# Fitting a nanobody to the helices of an ArsR family regulator

A tyrosine near the end of the target chain offers a binder an aromatic ring to lean against and a hydroxyl that can form hydrogen bonds. It belongs to a helical surface that mixes hydrophobic side chains with acidic ones. The target is an ArsR family transcriptional regulator from Caldanaerobius, and the binder is a nanobody. All the structures and binding effects described here come from calculation, with none measured in the laboratory.

Target sequence: MPDIQELKVKLFKGFSDYTRLSIVEALKKREKTVSELVEEIGSTQANISGHLRCLKEWGILGSRQEGRNIYYFIQDKKILDILKTADAVIANFIESLYKNSKVQPSL

Starting nanobody: QVQLQESGGGLVQAGGSLRLSCAASGSLNKNSPMGWYRQAPGKQRELVAVIVDTILVYADSVKGRFTISRDNAKNTVYLQMDSLRPEDTAVYYCNAKLELFAEEQYWGQGTQVTVSS

This is the structural model for those sequences.
Amino acid sequence: MPDIQELKVKLFKGFSDYTRLSIVEALKKREKTVSELVEEIGSTQANISGHLRCLKEWGILGSRQEGRNIYYFIQDKKILDILKTADAVIANFIESLYKNSKVQPSL
Amino acid sequence: QVQLQESGGGLVQAGGSLRLSCAASGSLNKNSPMGWYRQAPGKQRELVAVIVDTILVYADSVKGRFTISRDNAKNTVYLQMDSLRPEDTAVYYCNAKLELFAEEQYWGQGTQVTVSS
């Protein structure tokens, strides 16, 4: 059985993919089907479906069936807090780049 | 080549609101930083806000009062300025870079914002 540090590693690895992160961002405001995610993200259905299985396995996403459609949603809203905190860290880095009213001192 | 056109400046009473717009021509995307600087008479140009993708950065003096936003479909960045103070009086300049670490910057001509008591 993995220890807590191994579980944290697996959680962060779940976010450490451009497409998986894009899927989670697309689901911030509402649940969506695979077709909606494909349209919004621009990847293939096979690729999106593979990432969705990964995100479900790690408990990041849930799904529900309504008629012929399967809707994916963010399982735990604390996932959104993780993304918000990551954005704050990135904002601090960007702010330091802009610190002297110049956008990229060179050399 | 990027050209930037600001609009929405004007005269407003203290406590009032204005919304600035900056339309860009050229090849910008959500990863191209866009933002606002301002320059008051006798002062150096200072950063007000910048947006890159989902990241919003504000100068301390405007946090909680100003909101930067972006419409990628229109290639336009906005600055919503609320609770305006006389010290916000300045020429506001739109700024853009093609990407975060690019050296080259693009500037608009500026739009005047005047906040009266």

Residues are numbered sequentially along each chain, with no antibody numbering scheme. At the start, the binder's CDR2 loop lies against the target's Asp87, Ile90, Ala91, Ile94, Glu95 and Tyr98. Its CDR3 loop meets the target's Phe93, Ile94, Leu97 and Val103, and framework residues add contacts with Tyr98 and Val103. Each mutant is made from the best design so far and compared with it.

## 1. What happens when F101R trades a CDR3 ring for a positive charge?

Predicted binding is essentially unchanged. The binder's Phe101 rests against the target's Phe93 and Leu97, whereas arginine only grazes Phe93. A hydrophobic ring seems the more natural partner for these residues, so the contacts do not explain why losing it costs so little. Phe101 stays.

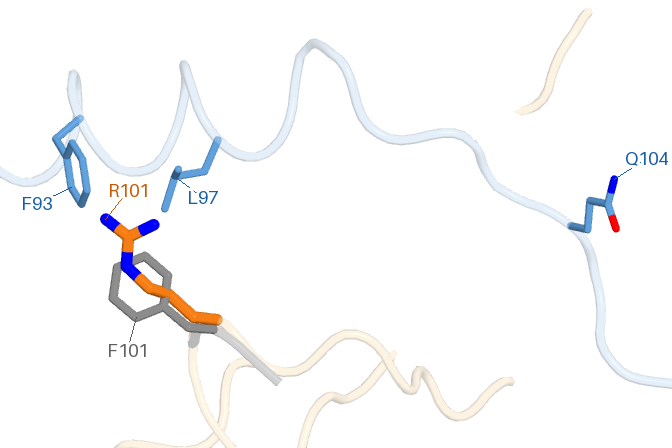
F101R near the target's Phe93, Leu97 and Gln104, with the old side chain in gray, the new one in orange and target residues in blue. Throughout, dashed lines are the polar contacts of just the one model drawn; the text counts only contacts that most of the models share.

## 2. Does it matter if E103S removes a negative charge from CDR3?

Computed binding stays about level. Neither glutamate nor the smaller serine at binder position 103 keeps a steady contact with the target, so there is probably little to gain or lose. The change is not kept.

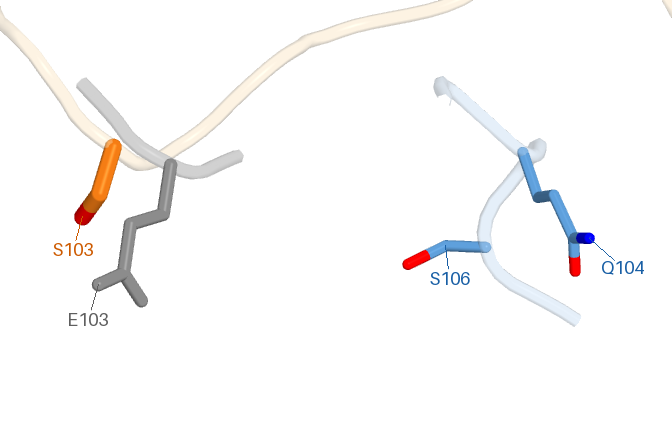
E103S, shown with the target's Gln104 and Ser106.

## 3. How does L100F, an aromatic ring in place of a CDR3 leucine, fare?

The change is predicted to weaken binding. The binder's Leu100 nestles against the target's Ile94 and Leu97, but with phenylalanine the complex cannot be modelled reliably. Both side chains are hydrophobic, which suggests that the difficulty is the size or flat shape of the ring. Leu100 remains.

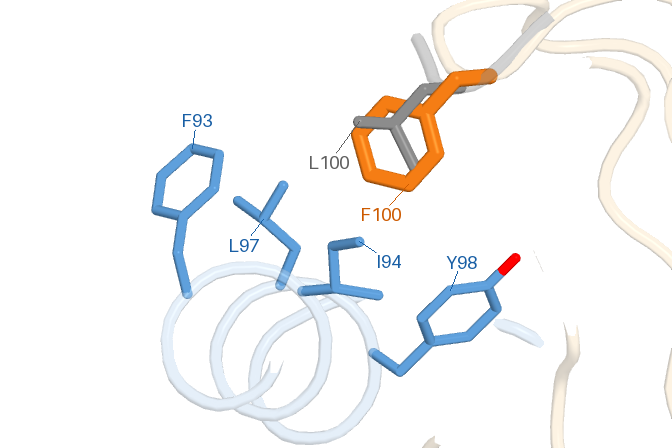
L100F beside the target's Phe93, Ile94, Leu97 and Tyr98.

## 4. What comes of I55M, which puts a flexible chain in CDR2?

Predicted binding is reduced. The binder's Ile55 sits among the target's Asp87, Ile90, Ala91 and Ile94, while the methionine mutant finds no convincing placement. A longer, unbranched chain may fit this stretch of helix less well than a compact one. The starting design is still the best so far.

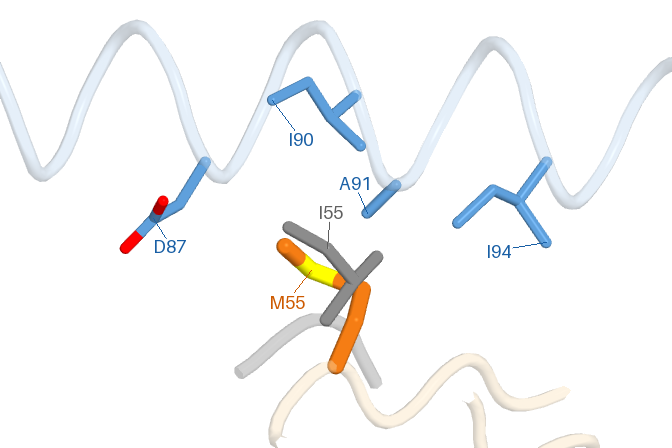
I55M among the target's Asp87, Ile90, Ala91 and Ile94.

## 5. What follows when K97Y replaces a CDR3 lysine with tyrosine?

There is no clear predicted gain or loss. The binder's Lys97 only brushes the target's Tyr98, and the new tyrosine makes fuller contact with it. The nanobody shifts, its Pro33 meets Tyr98, and its Tyr37 forms a hydrogen bond to that residue's backbone. Added contacts need not add up to a better design, and this mutant is set aside.

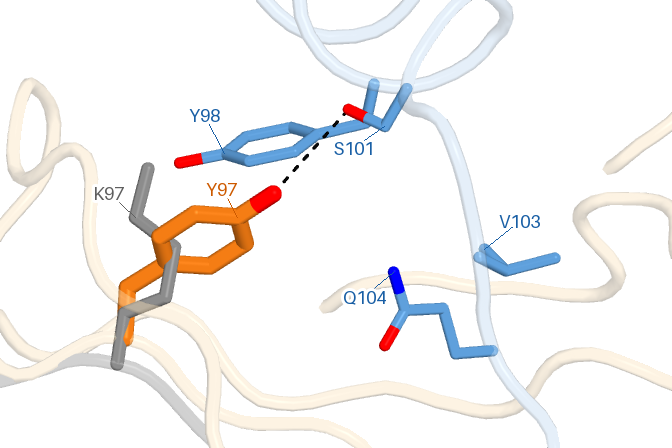
K97Y with the target's Tyr98, Ser101, Val103 and Gln104.

## 6. How does P33L+L100Y, with larger side chains in CDR1 and CDR3, compare?

Computed binding goes down. Before the changes, the binder's Pro33 lightly touches the target's Tyr98, and its Leu100 lies against Ile94 and Leu97. Afterwards there is no trustworthy model of the complex. The result echoes the earlier ring at position 100, but the two changes arrive together and neither can take the blame alone. Both are dropped.

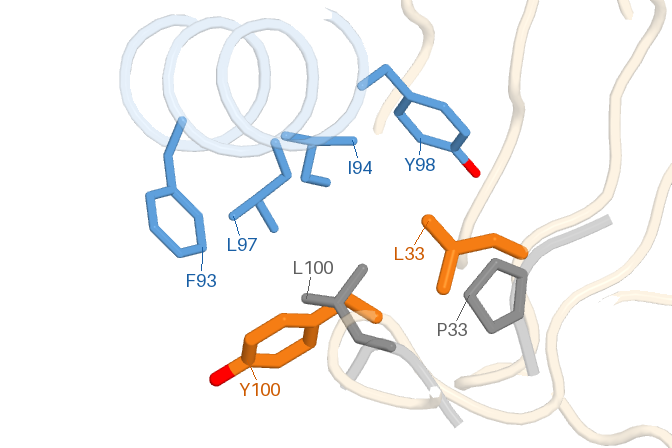
P33L+L100Y near the target's Phe93, Ile94, Leu97 and Tyr98.

## 7. What if E103I makes an acidic CDR3 position hydrophobic?

Predicted binding hardly moves. Isoleucine, like glutamate and serine, finds no lasting partner on the target from binder position 103. A hydrophobic side chain presumably needs a surface to cover before it can help. Glu103 stays.

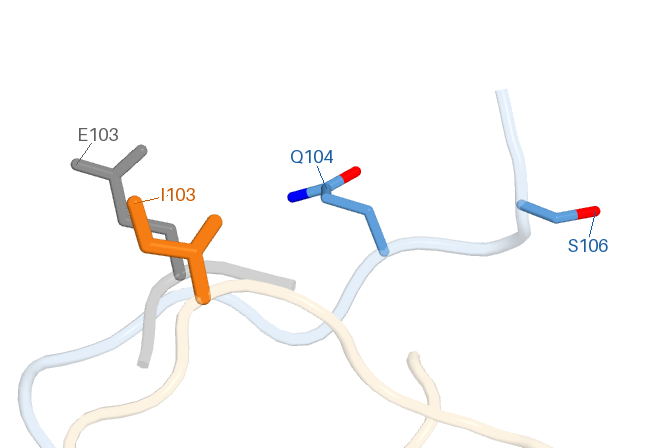
E103I, shown with the target's Gln104 and Ser106.

## 8. What is the effect of V50Y, a much larger side chain in CDR2?

The mutant leaves predicted binding about where it was. Both valine and tyrosine at binder position 50 contact the target's Tyr98. In the mutant, the binder's Pro33 also meets Tyr98, its Tyr37 hydrogen bonds to the Tyr98 backbone, and its Leu47 reaches the target's Glu95. The position seems to have room for a ring without needing one, and Val50 is retained.

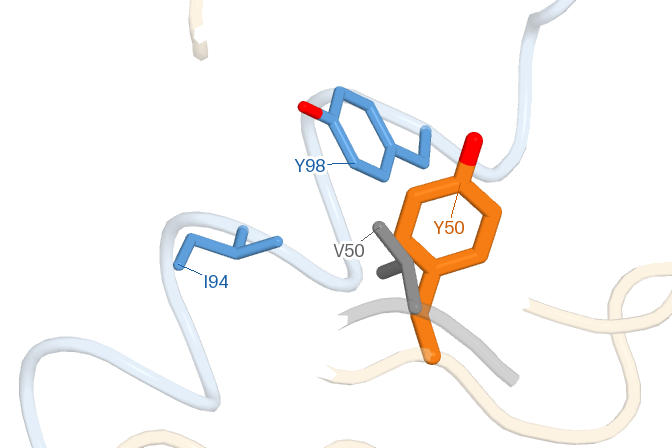
V50Y next to the target's Ile94 and Tyr98.

## 9. What do the conservative swaps of M34L+I55V do in CDR1 and CDR2?

Together they are predicted to strengthen binding. Binder position 34 has no steady target contact as either methionine or leucine. At position 55, valine keeps isoleucine's contacts with the target's Asp87, Ile90, Ala91 and Ile94 while being one carbon smaller. A snugger fit is plausible, although this mutant cannot separate the two changes. Both are carried forward in the new best design so far.

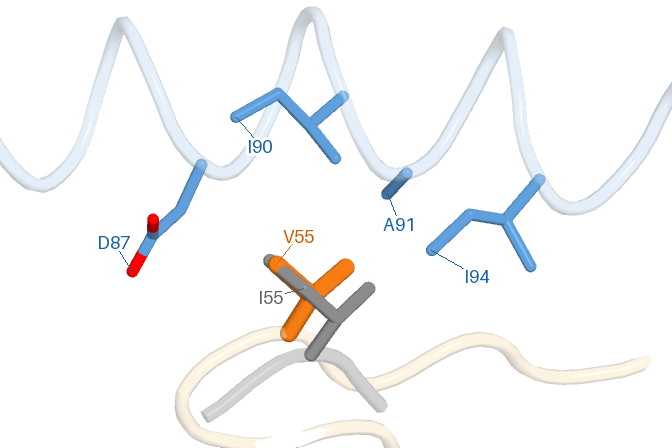
I55V among the target's Asp87, Ile90, Ala91 and Ile94.

## 10. How does the interface respond to V57H, a polar ring in CDR2?

The result is a predicted loss. The binder's Val57 spans the target's Ala91, Ile94 and Glu95, whereas histidine keeps only Glu95. The binder's Asp60 is no longer close to Glu95, which should ease repulsion between the two acids, but that apparently fails to repay the lost hydrophobic contact. Val57 stays.

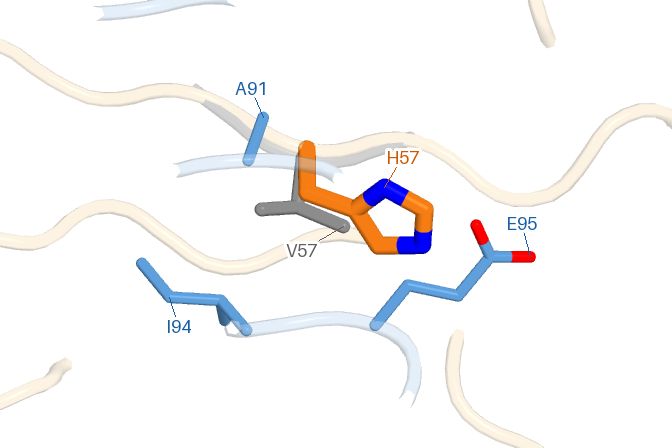
V57H beside the target's Ala91, Ile94 and Glu95.

## 11. What happens when K97R exchanges one positive CDR3 residue for another?

Predicted binding is improved. Where lysine only skims the target's Tyr98, arginine settles against it, and the nanobody shifts. The binder's Pro33 now meets Tyr98, the backbone of its Leu100 hydrogen bonds to Tyr98, and its Leu47 moves from Tyr98 to Glu95. The binder's Tyr37 and Val52 lose their contacts with the target's Val103 and Ile94, respectively.

Arginine's flat, charged tip is well suited to aromatic rings. Since tyrosine here also reaches Tyr98 without a predicted gain, the benefit may lie in that charged tip or in the new backbone hydrogen bond. Arg97 joins the best design so far.

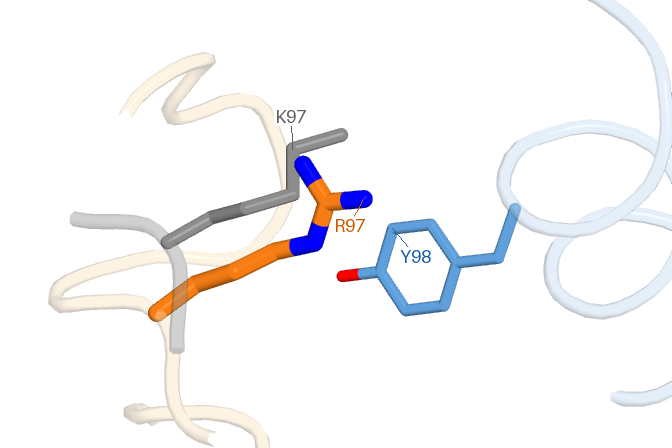
K97R with the target's Tyr98.

## 12. What comes of T54D+E103Y, adding an acid to CDR2 and removing one from CDR3?

Computed binding goes down sharply. The binder's Thr54 hydrogen bonds to the target's Asp87, but aspartate holds no steady contact. Tyrosine at binder position 103 loses glutamate's faint touch on the target's Lys102. The nanobody shifts, and its Val55 lets go of Ile94.

An acid in place of a hydrogen bond donor beside Asp87 is the likelier cause, given that other changes at position 103 matter little. Neither change is tested alone, however, and both are discarded.

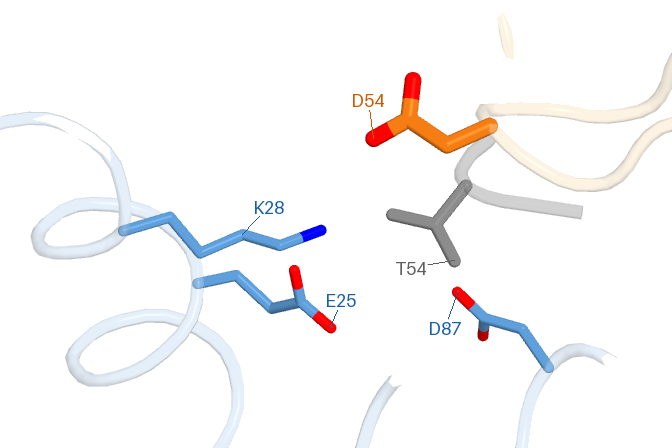
T54D near the target's Glu25, Lys28 and Asp87.

## 13. What does D53Y do by turning a CDR2 acid into an aromatic residue?

It brings a predicted gain. The binder's Asp53 has no steady target contact, and tyrosine only just reaches the target's Glu25. So light a touch hardly explains the result. Removing a negative charge near an acidic surface may matter more than the ring itself. Tyr53 is carried forward.

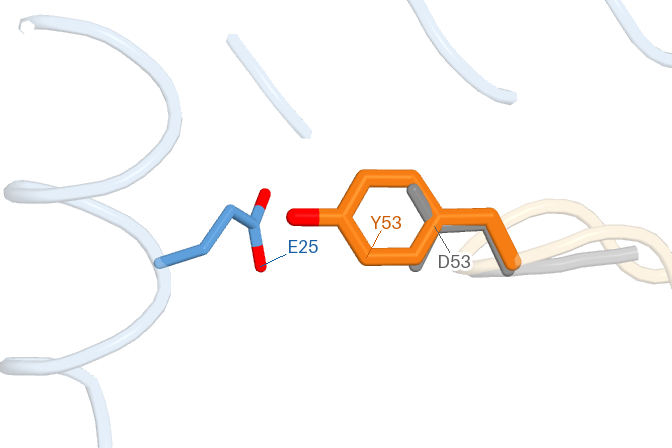
D53Y with the target's Glu25.

## 14. How does N31G+Y53D, a CDR1 glycine plus the original CDR2 aspartate, fare?

The pair is predicted to impair binding. The binder loses the light contacts of Asn31 with the target's Tyr18 and of Tyr53 with Glu25. Its Tyr37 and Val52 regain the target's Val103 and Ile94, but this does not make up the difference. The outcome agrees with the previous mutant's preference for Tyr53, though the glycine's share is unknown. Neither change is kept.

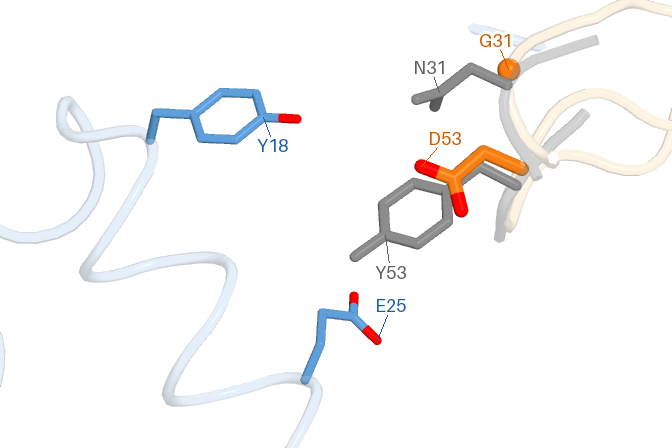
N31G+Y53D, shown with the target's Tyr18 and Glu25.

## 15. What if V55I restores the starting isoleucine in CDR2?

Predicted binding is reduced. Valine and isoleucine at binder position 55 both touch the target's Asp87, Ile90, Ala91 and Ile94, so the contacts alone do not tell them apart. This mutant does isolate the position, suggesting that valine contributes to the earlier predicted gain from M34L+I55V. The extra carbon may crowd the helix, and Val55 stays.

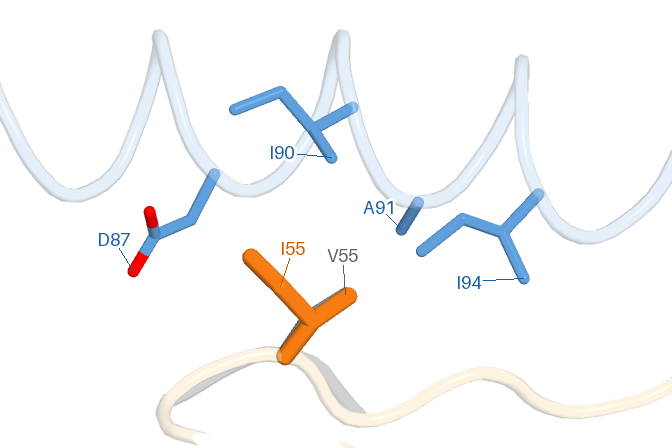
V55I among the target's Asp87, Ile90, Ala91 and Ile94.

## 16. What follows when P33G swaps a rigid CDR1 residue for a flexible one?

Computed binding goes down. The binder's Pro33 lies against the target's Tyr98, and glycine gives up that contact. Elsewhere, the binder's Tyr37 gains a hydrogen bond to the Tyr98 backbone and its Val52 returns to Ile94. Proline probably offers more, since its ring can both sit against an aromatic side chain and stiffen the loop. It remains.

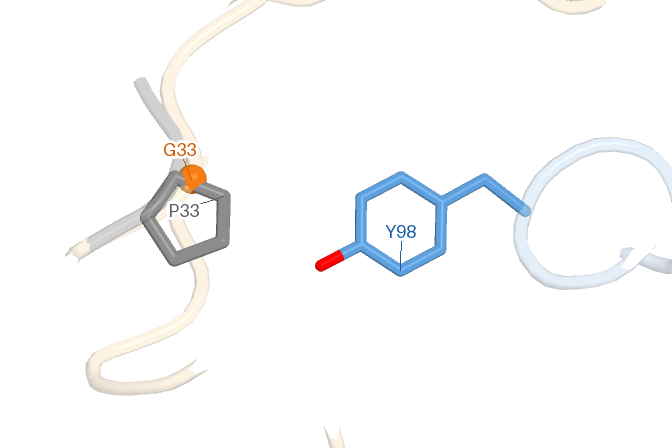
P33G with the target's Tyr98.

## 17. And what does P33N do with a polar side chain in the same place?

The predicted loss is large. Proline's contact with the target's Tyr98 gives way to a complex with no dependable arrangement. Asparagine supplies neither a nonpolar ring nor a constrained backbone, which fits the idea that proline's shape matters, though it does not explain why glycine fares less badly. Pro33 is kept.

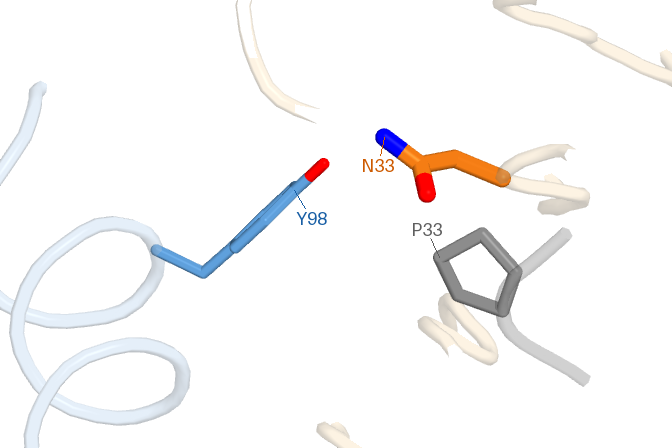
P33N with the target's Tyr98.

## 18. Does it matter if Y58F removes a hydroxyl from CDR2?

Predicted binding is much the same. Either ring at binder position 58 makes only glancing contact with the target's Glu95, so the hydroxyl appears to contribute little. The best design so far keeps Tyr58.

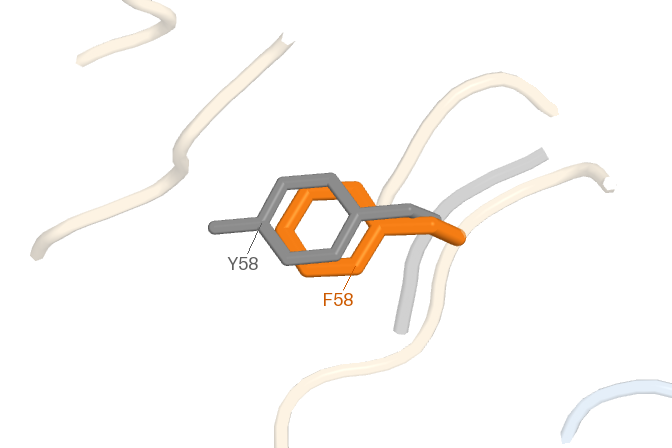
Y58F, with no target residue close enough to be drawn.

## 19. What is the effect of V55L, which moves a CDR2 branch point outward?

The change is predicted to weaken binding greatly. Leucine at binder position 55 still touches the target's Asp87, Ile90 and Ala91 but loses Ile94, and the neighboring Thr54 loses its hydrogen bond to Asp87. With isoleucine and methionine also disfavored, the likely lesson is that this spot suits a short side chain branched close to the backbone. Val55 stays.

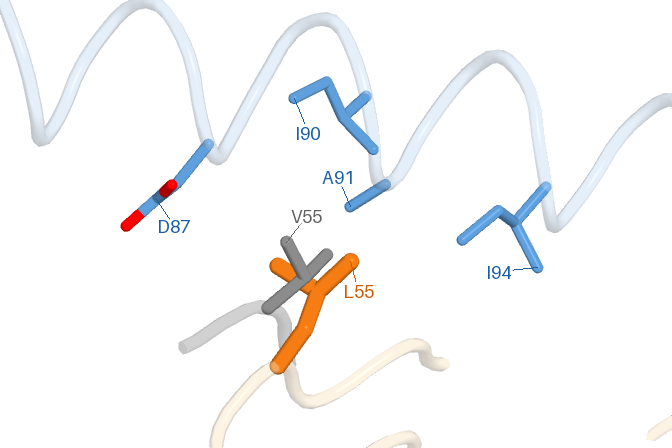
V55L among the target's Asp87, Ile90, Ala91 and Ile94.

## What this target wants from a binder

The best design overall carries M34L+D53Y+I55V+K97R. Its predicted binding is far better than that of the starting nanobody, although the modelled interface is only moderately certain.

Final nanobody: QVQLQESGGGLVQAGGSLRLSCAASGSLNKNSPLGWYRQAPGKQRELVAVIVYTVLVYADSVKGRFTISRDNAKNTVYLQMDSLRPEDTAVYYCNARLELFAEEQYWGQGTQVTVSS

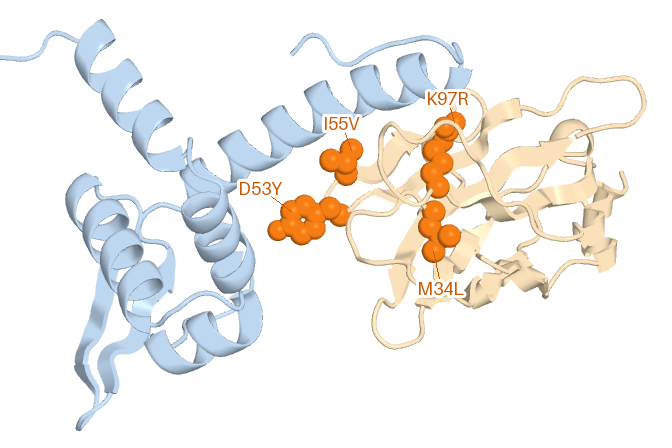
The whole final complex, with the target in pale blue, the binder in pale orange and the side chains that differ from the start as orange spheres.

The predictions favor compact hydrophobic side chains along the target helix from Asp87 to Glu95. Valine at binder position 55 fits against Asp87, Ile90, Ala91 and Ile94, and valine at 57 covers Ala91, Ile94 and Glu95. Beside them, the binder's Thr54 hydrogen bonds to Asp87 and rests against Glu25, and tyrosine is preferred to aspartate at position 53.

The target's Tyr98 is the other focus. It is met by the binder's Pro33, Val50 and Arg97, and by a hydrogen bond from the backbone of Leu100, whose side chain lies against Ile94. The binder's Phe101 covers Phe93 and Leu97, though arginine is tolerated there. Single changes at binder positions 50, 58 and 103 make little predicted difference.

The predictions argue against side chains larger than valine at binder position 55, histidine at 57, aromatic rings at 100 and the replacement of Pro33. They also discourage aspartate at 53 and probably at 54, near the target's acidic Glu25 and Asp87. Above all, they favor side chains that fit closely around the target's Ile94 and Tyr98 over those that simply add bulk.